A tryptophan on a helix, flanked by an isoleucine and an arginine and preceded by a short proline-containing loop, was the most distinctive residue of the site. The target, a NifB/NifX family molybdenum-iron cluster-binding protein or possibly one domain of it, was paired with a nanobody of 120 residues. Structures and outcomes were all computed rather than measured, with each swap judged from a predicted complex.

Target sequence: MALRVMKIALPETGGIVSGPGEAEMVRIYETEPSISIIEQYENPALTAPSARGIWMLRSALDRGASTIIVSGIGSHAFEFLEGKGDLYIAAGMGIEEAVENFKSGKLPKLDHPNHQSDHSHNNEQ

Starting nanobody: QVQLQESGGGLVQPGGSLRLSCAASGLTVSFFGWSWYRQAPGKERELVATTLSGIDYTQYADSVKGRFTISRDNAKNTVSLQMNSLKPEDTAVYYCNLFTVRGSRGYSYWGQGTQVTVSS

Here is the predicted structure of the unmutated complex.
Amino acid sequence: MALRVMKIALPETGGIVSGPGEAEMVRIYETEPSISIIEQYENPALTAPSARGIWMLRSALDRGASTIIVSGIGSHAFEFLEGKGDLYIAAGMGIEEAVENFKSGKLPKLDHPNHQSDHSHNNEQ
Amino acid sequence: QVQLQESGGGLVQPGGSLRLSCAASGLTVSFFGWSWYRQAPGKERELVATTLSGIDYTQYADSVKGRFTISRDNAKNTVSLQMNSLKPEDTAVYYCNLFTVRGSRGYSYWGQGTQVTVSS
Repeated sequence: MALRVMKIALPETGGIVSGPGEAEMVRIYETEPSISIIEQYENPALTAPSARGIWMLRSALDRGASTIIVSGIGSHAFEFLEGKGDLYIAAGMGIEEAVENFKSGKLPKLDHPNHQSDHSHNNEQ
Repeated sequence: QVQLQESGGGLVQPGGSLRLSCAASGLTVSFFGWSWYRQAPGKERELVATTLSGIDYTQYADSVKGRFTISRDNAKNTVSLQMNSLKPEDTAVYYCNLFTVRGSRGYSYWGQGTQVTVSS
């Protein structure tokens, strides 16, 4: 199987994986030749008047990072990312543990339920 | 640089309606957020309504939900606030805000404010 180069965005506060609208910093990693940090920046969502999770995700997508490791995510931000990237949950993890668990396939992927049987909360806009 | 121009304020009786508008010029990005804020004398500025340019996202303060409607016209780079069933407590200066991200920084732009007075 050919290895895929990807960029990973990880919002964090004080070295702990955080929610995208609450994190102080965002880290961008690249997976090849090995997982390494390539950028770290202040989360622009913190100055947004609303939709903070969406603004963090937009900042990551603008950097080519469509794999997102977060502590949790709100419904509007989840819907914004639908079809644009993948979400992994690392609640309560330090950055190093989260990256290691992602590399080894141990982080749960947050799939949105597709198709037939899922009901969105009508207040999730 | 981005500039915002507001219009539509005025004096209206309780139960009446007004429509505020805000137009942006100098905008160079396609994804940004619109907000309306208001500030009554002696009070802190508060968020009233917000929407985003590129997706279906709209939120309202509880105090105006069901009475106010934010809408946008992306072709004209304008946002409007339809205010129905106005009450004296809606009296305030209303401000248009536009938020965007360029590089790693968030930027807010503000209109000059337009007075809304609800009074018999």

Residues were numbered sequentially along each chain, without an antibody numbering scheme. Every swap was made in the nanobody, and each candidate was built on and compared with the parent sequence, meaning the best design up to that point.

The first candidate carried Phe99Leu. In CDR3, Phe99 had rested against the target's Thr47, Ala48, Pro49 and Trp55. Computed binding fell steeply, and the nanobody could no longer be placed reliably on the target. Leucine is hydrophobic but smaller and not flat, so it probably could not fill the space between the loop and the tryptophan as the ring had.

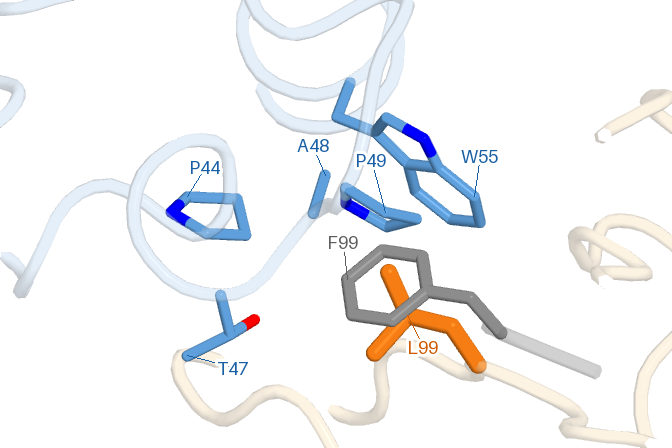
Phe99Leu beside the target's Pro44, Thr47, Ala48, Pro49 and Trp55, with the old side chain in gray, the new one in orange and target residues in blue. Dashes in these pictures mark polar contacts in a single prediction; a bond that most other predictions lack is treated as absent in the text.

Val101Ala + Ser104Ile altered CDR3 further along. Val101 had lain against the target's Pro44 and Trp55, while Ser104 had touched Tyr41 and hydrogen-bonded to Arg63. The pair sent computed binding far down and left no trustworthy pose. Alanine offers less nonpolar surface and isoleucine has no hydroxyl, so either swap could have been responsible.

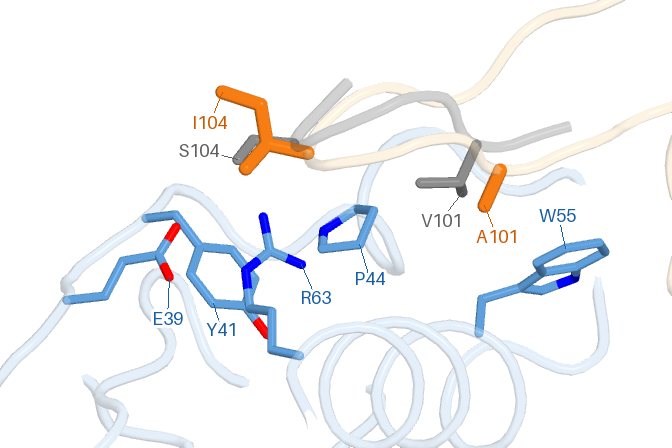
Val101Ala + Ser104Ile with the target's Tyr41, Pro44, Trp55 and Arg63.

In Phe32Tyr + Gly54Glu, the CDR1 phenylalanine had only grazed the target's Trp55, and the CDR2 glycine had made no lasting contact. Computed binding went up, and this candidate became the parent sequence. Tyr32 remained peripheral, whereas Glu54 formed a salt bridge with the target's Arg58; the nanobody's Tyr57 lost its packing on the target's Ile54. Pairing opposite charges was the more visible explanation, although the two swaps were not separated.

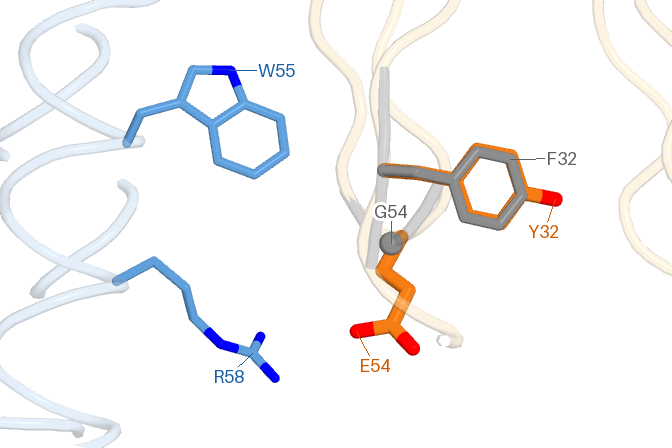
Phe32Tyr + Gly54Glu near the target's Trp55 and Arg58.

Phe99Thr replaced the CDR3 ring that lay across the target's Thr47, Ala48, Pro49 and Trp55. A large drop in computed binding followed, with no dependable model of the complex. Threonine is short and partly polar, and presumably left much of that surface uncovered.

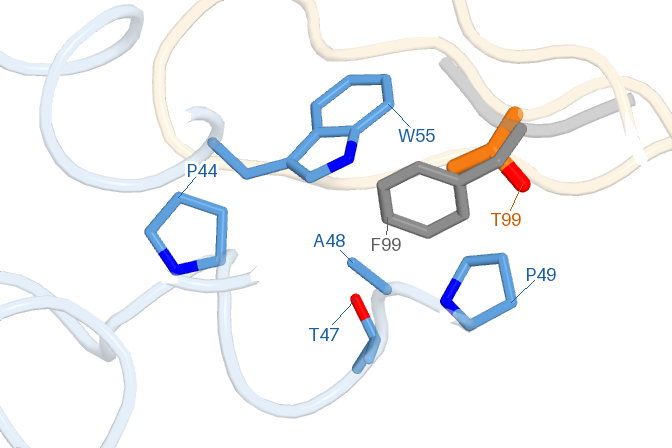
Phe99Thr with the target's Thr47, Ala48, Pro49 and Trp55.

Ile55Leu exchanged isomers in CDR2, where the isoleucine had packed against the target's Ile54 and Phe80. Computed binding went down sharply. The leucine kept Phe80 but no longer reached Ile54. Moving the branch point changes a side chain's shape without changing its size, and with these neighbours the new shape apparently fitted less well.

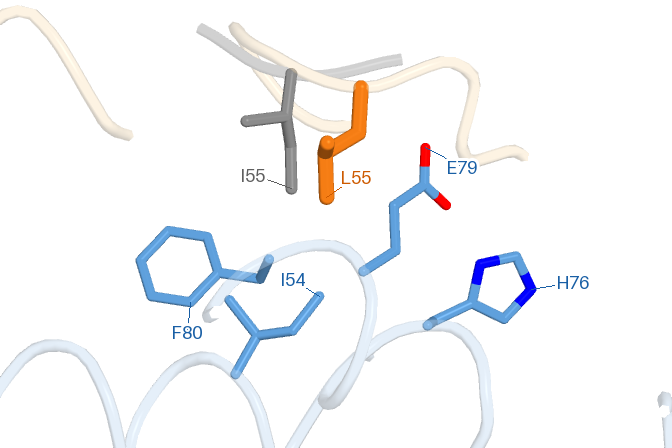
Ile55Leu among the target's Ile54, His76, Glu79 and Phe80.

Gly33Glu added a side chain at a CDR1 position that had only brushed the target's Trp55. This raised computed binding, and the swap was carried forward. Glu33 packed against Pro49, Ser50 and Trp55 of the target and hydrogen-bonded to Trp55 and to both the backbone and side chain of Ser50. The nanobody's Ser35 and framework Leu47 also settled against Pro49, while its Thr50 gave up a hydrogen bond to Ser50. The glutamate seemed to fill a vacant space and bring acceptors to the donors lining it.

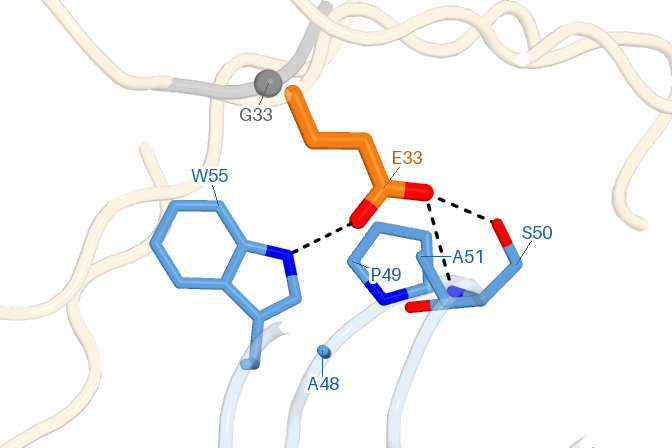
Gly33Glu with the target's Ala48, Pro49, Ser50, Ala51 and Trp55.

Tyr32Phe + Phe99Arg restored the original residue at the fringe of the target's Trp55 and replaced the ring touching Thr47, Ala48, Pro49 and Trp55. Computed binding ended far below that of the parent sequence, and the pose was uncertain. Phe32 had been compatible with a defined interface at the start, so suspicion fell on the arginine, a flexible, charged group on a largely nonpolar patch.

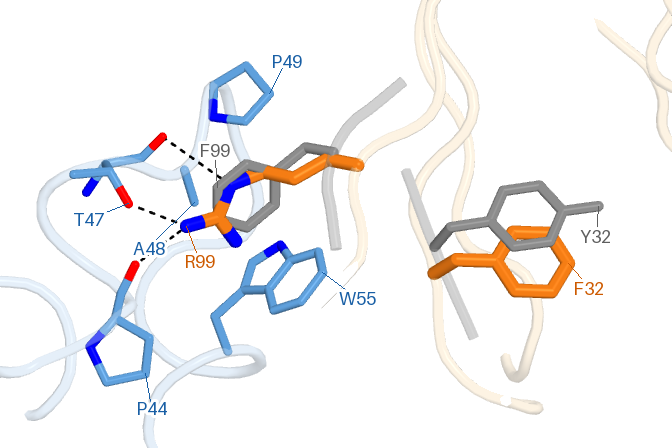
Tyr32Phe + Phe99Arg near the target's Thr47, Ala48, Pro49 and Trp55.

Phe31Glu + Glu33Asn changed CDR1 twice. Phe31 had covered the target's Ile54, Trp55, Arg58 and Phe80, and Glu33 had lain against Pro49 while hydrogen-bonding to Ser50 and Trp55. Computed binding plunged, and no credible arrangement emerged. A charge at position 31 would have sat among hydrophobic groups despite the nearby arginine, and asparagine may have been too short to replace Glu33; neither effect was isolated.

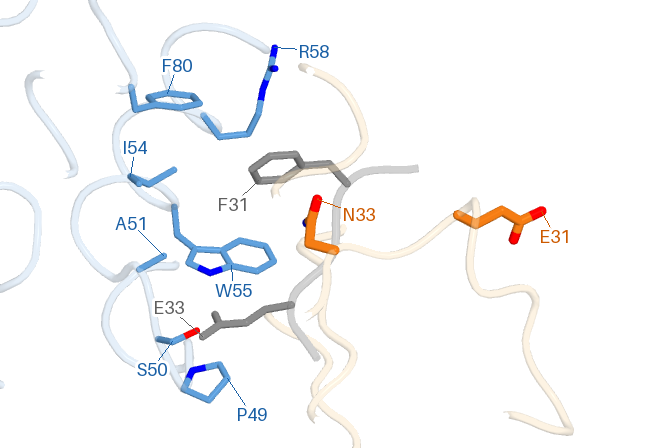
Phe31Glu + Glu33Asn with the target's Pro49, Ser50, Ile54, Trp55, Arg58 and Phe80.

Thr50Asp + Glu54Ile involved two CDR2 residues that by then made only light contact, Thr50 with the target's Pro49 and Ser50, and Glu54 with Arg58. Computed binding declined. Asp50 stayed marginal and the new isoleucine found no steady partner. The nanobody's Tyr57 gained packing on the target's Ser50, but Glu33 lost its hydrogen bond to that serine's side chain. A second carboxylate may have disturbed Glu33, or the charge facing Arg58 may have been missed.

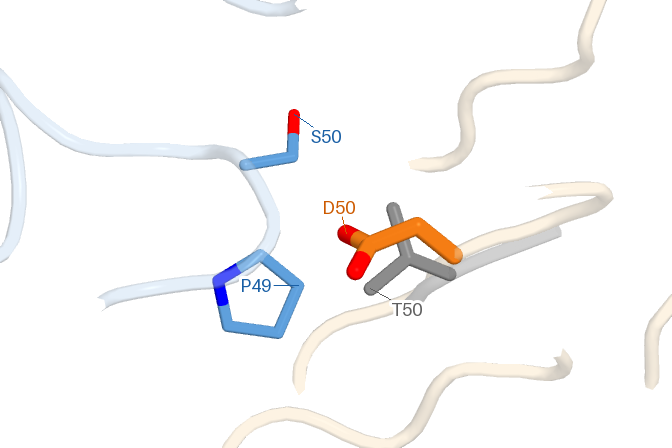
Thr50Asp beside the target's Pro49 and Ser50.

Thr50Ser + Arg105Ile paired the same CDR2 threonine, at the edge of the target's Pro49 and Ser50, with a CDR3 arginine that skimmed Pro44. Computed binding held about level, and the parent sequence was kept. The new serine hydrogen-bonded to the target's Ser50, Ile105 remained peripheral, and Glu54 regained its salt bridge to Arg58. These added polar contacts brought no net benefit, perhaps because water satisfies such groups nearly as well.

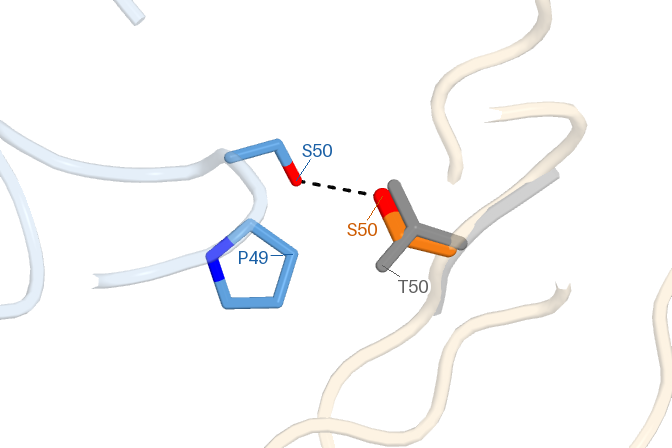
Thr50Ser beside the target's Pro49 and Ser50.

With Phe99Ile, a branched aliphatic group took the place of the ring on the target's Thr47, Ala48, Pro49 and Trp55. Computed binding went down by a wide margin, and the complex could not be modelled with confidence. Taken with the leucine result, this suggested that hydrophobicity alone was insufficient and that the breadth and flatness of phenylalanine mattered.

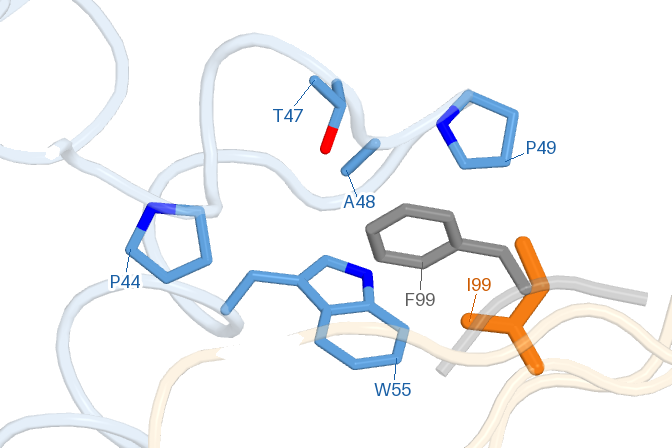
Phe99Ile with the target's Thr47, Ala48, Pro49 and Trp55.

Thr58Ile concerned a CDR2 residue with no persistent target contact. It left computed binding essentially unchanged and was not adopted. The isoleucine also stayed clear of the target, so its extra nonpolar surface presumably had nothing to act on.

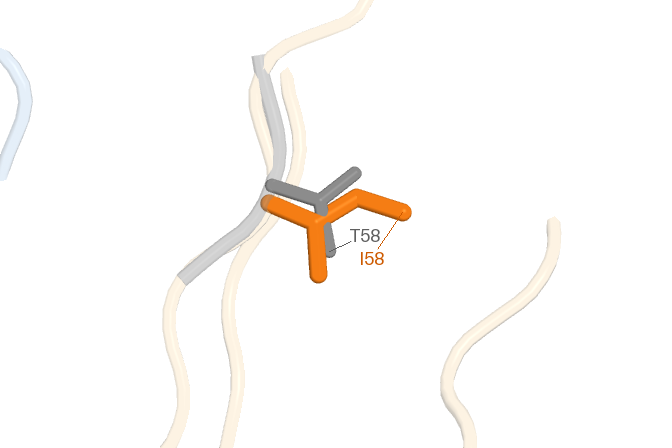
Thr58Ile, with no target residue close enough to be drawn.

Phe31Tyr + Ser35Phe enlarged two CDR1 residues, the first packed on the target's Ile54, Trp55, Arg58 and Phe80, the second on Pro49. The loss of computed binding was large. Both new rings kept those partners, but the nanobody's Glu33 and Leu47 came away from Pro49, and Glu33 lost its hydrogen bond to the Ser50 backbone. Crowding by Phe35 was a plausible cause, though a cost from the tyrosine hydroxyl could not be excluded.

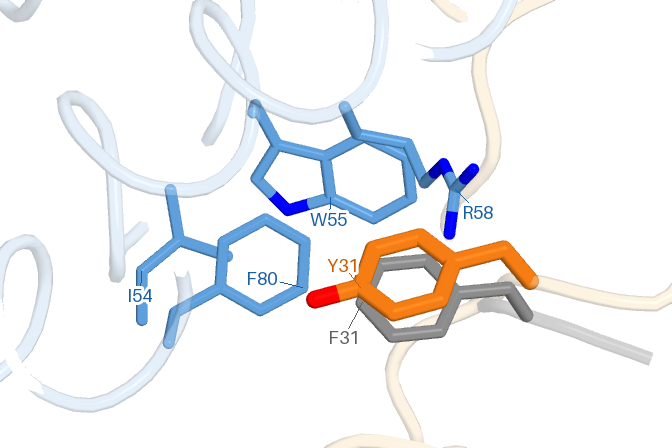
Phe31Tyr among the target's Ile54, Trp55, Arg58 and Phe80.

Phe31Leu + Ile55Leu brought together swaps in CDR1 and CDR2. Phe31 had contacted the target's Ile54, Trp55, Arg58 and Phe80, and Ile55 at this stage packed only on Ile54. Computed binding rose, making this the new parent sequence. Leu31 retained Trp55, Arg58 and Phe80, while Leu55 lay against Glu79 and Phe80. In CDR3, Thr100 reached Trp55 and Val101 added Arg58 and Ser59, although Ser104 lost its hydrogen bond to Arg63 and CDR2's Leu52 left the target's Ile54. A smaller residue at position 31 may have let CDR3 close on the helix. Because Ile55Leu alone had been strongly unfavourable in an earlier parent sequence, its effect appeared to depend on its neighbours.

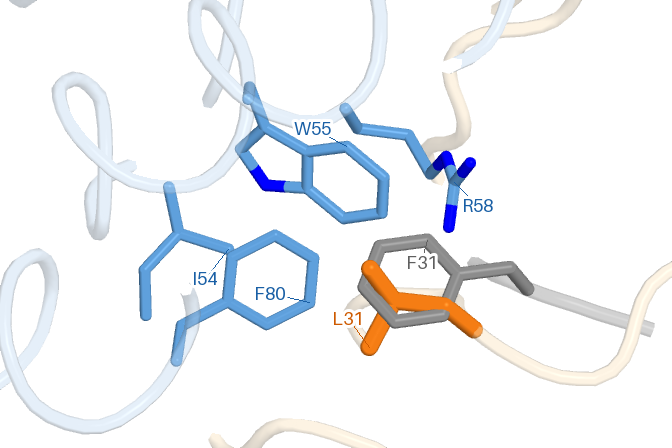
Phe31Leu among the target's Ile54, Trp55, Arg58 and Phe80.

Glu33Tyr + Phe99His replaced the glutamate engaging the target's Pro49, Ser50 and Trp55 and the phenylalanine spanning Thr47, Ala48, Pro49 and Trp55. Computed binding dropped heavily. The pose shifted, and His99 held only Pro49. Tyr33 preserved most of the glutamate's contacts, apart from the hydrogen bond to the Ser50 side chain. The nanobody's Leu31 traded the target's Phe80 for Ile54, and Glu54 picked up Phe80 and the Arg58 salt bridge, but Ser35 left Pro49 and Leu52 left Ala51. The smaller, more polar histidine ring probably substituted poorly, although the tyrosine's bulk could also have moved the binder.

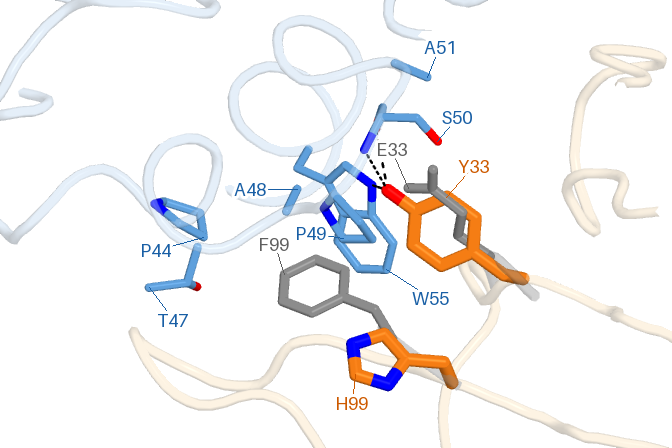
Glu33Tyr + Phe99His with the target's Thr47, Ala48, Pro49, Ser50 and Trp55.

Leu31Trp exchanged the CDR1 leucine that rested on the target's Trp55, Arg58 and Phe80. Computed binding went down. The tryptophan touched the same residues, and the nanobody's Leu52 recovered the target's Ile54, but Thr100 lost Trp55 and Val101 lost Arg58 and Ser59. These were the CDR3 contacts that had arrived with the two leucines, supporting the inference that a large ring at position 31 held that loop away from the helix.

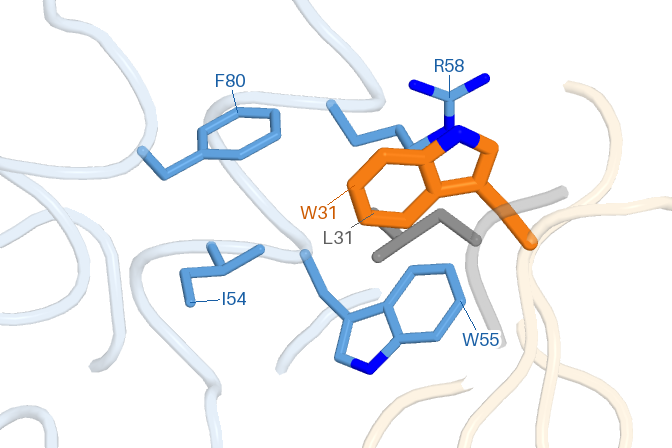
Leu31Trp among the target's Ile54, Trp55, Arg58 and Phe80.

The best design overall therefore carried Phe31Leu + Phe32Tyr + Gly33Glu + Gly54Glu + Ile55Leu. Its interface was confidently predicted, and its computed binding stood far above that of the starting nanobody.

Final nanobody: QVQLQESGGGLVQPGGSLRLSCAASGLTVSLYEWSWYRQAPGKERELVATTLSELDYTQYADSVKGRFTISRDNAKNTVSLQMNSLKPEDTAVYYCNLFTVRGSRGYSYWGQGTQVTVSS

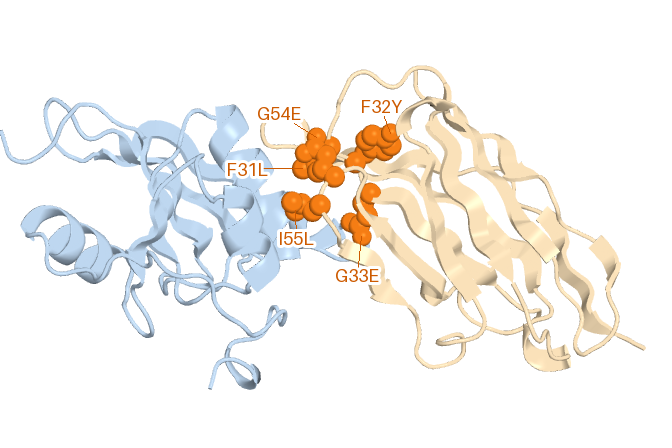
The whole final complex, with the target in pale blue, the nanobody in pale orange and the side chains that differ from the start as orange spheres.

The predictions favoured a binder that enclosed the target's Trp55 and the neighbouring Pro49 loop. Phenylalanine was preferred at nanobody position 99, between those features, and glutamate at 33, where it hydrogen-bonded to Ser50 and Trp55. Position 31 suited a medium-sized hydrophobic residue against Trp55, Arg58 and Phe80, with leucine favoured alongside Leu55 on Glu79 and Phe80. Around this core, the nanobody's Ser35 and Leu47 met Pro49, Leu52 and Tyr57 covered Ala51, and Thr100 and Val101 lay along the helix, with Gly103 and Ser104 reaching the target's Asp62 and Tyr41. An acidic residue at position 54, near Arg58, was possibly helpful, though its salt bridge came and went.

The models argued against replacing Phe99 with smaller, aliphatic or polar residues, placing tryptophan at 31, or introducing Leu55 without regard to its neighbours. Combinations that put charge at 31 or 50, added bulk at 33 or 35, or trimmed Val101 while removing the Ser104 hydroxyl were also disfavoured, with individual blame less certain. Swaps at the periphery, such as positions 58 and 105, brought no predicted gain.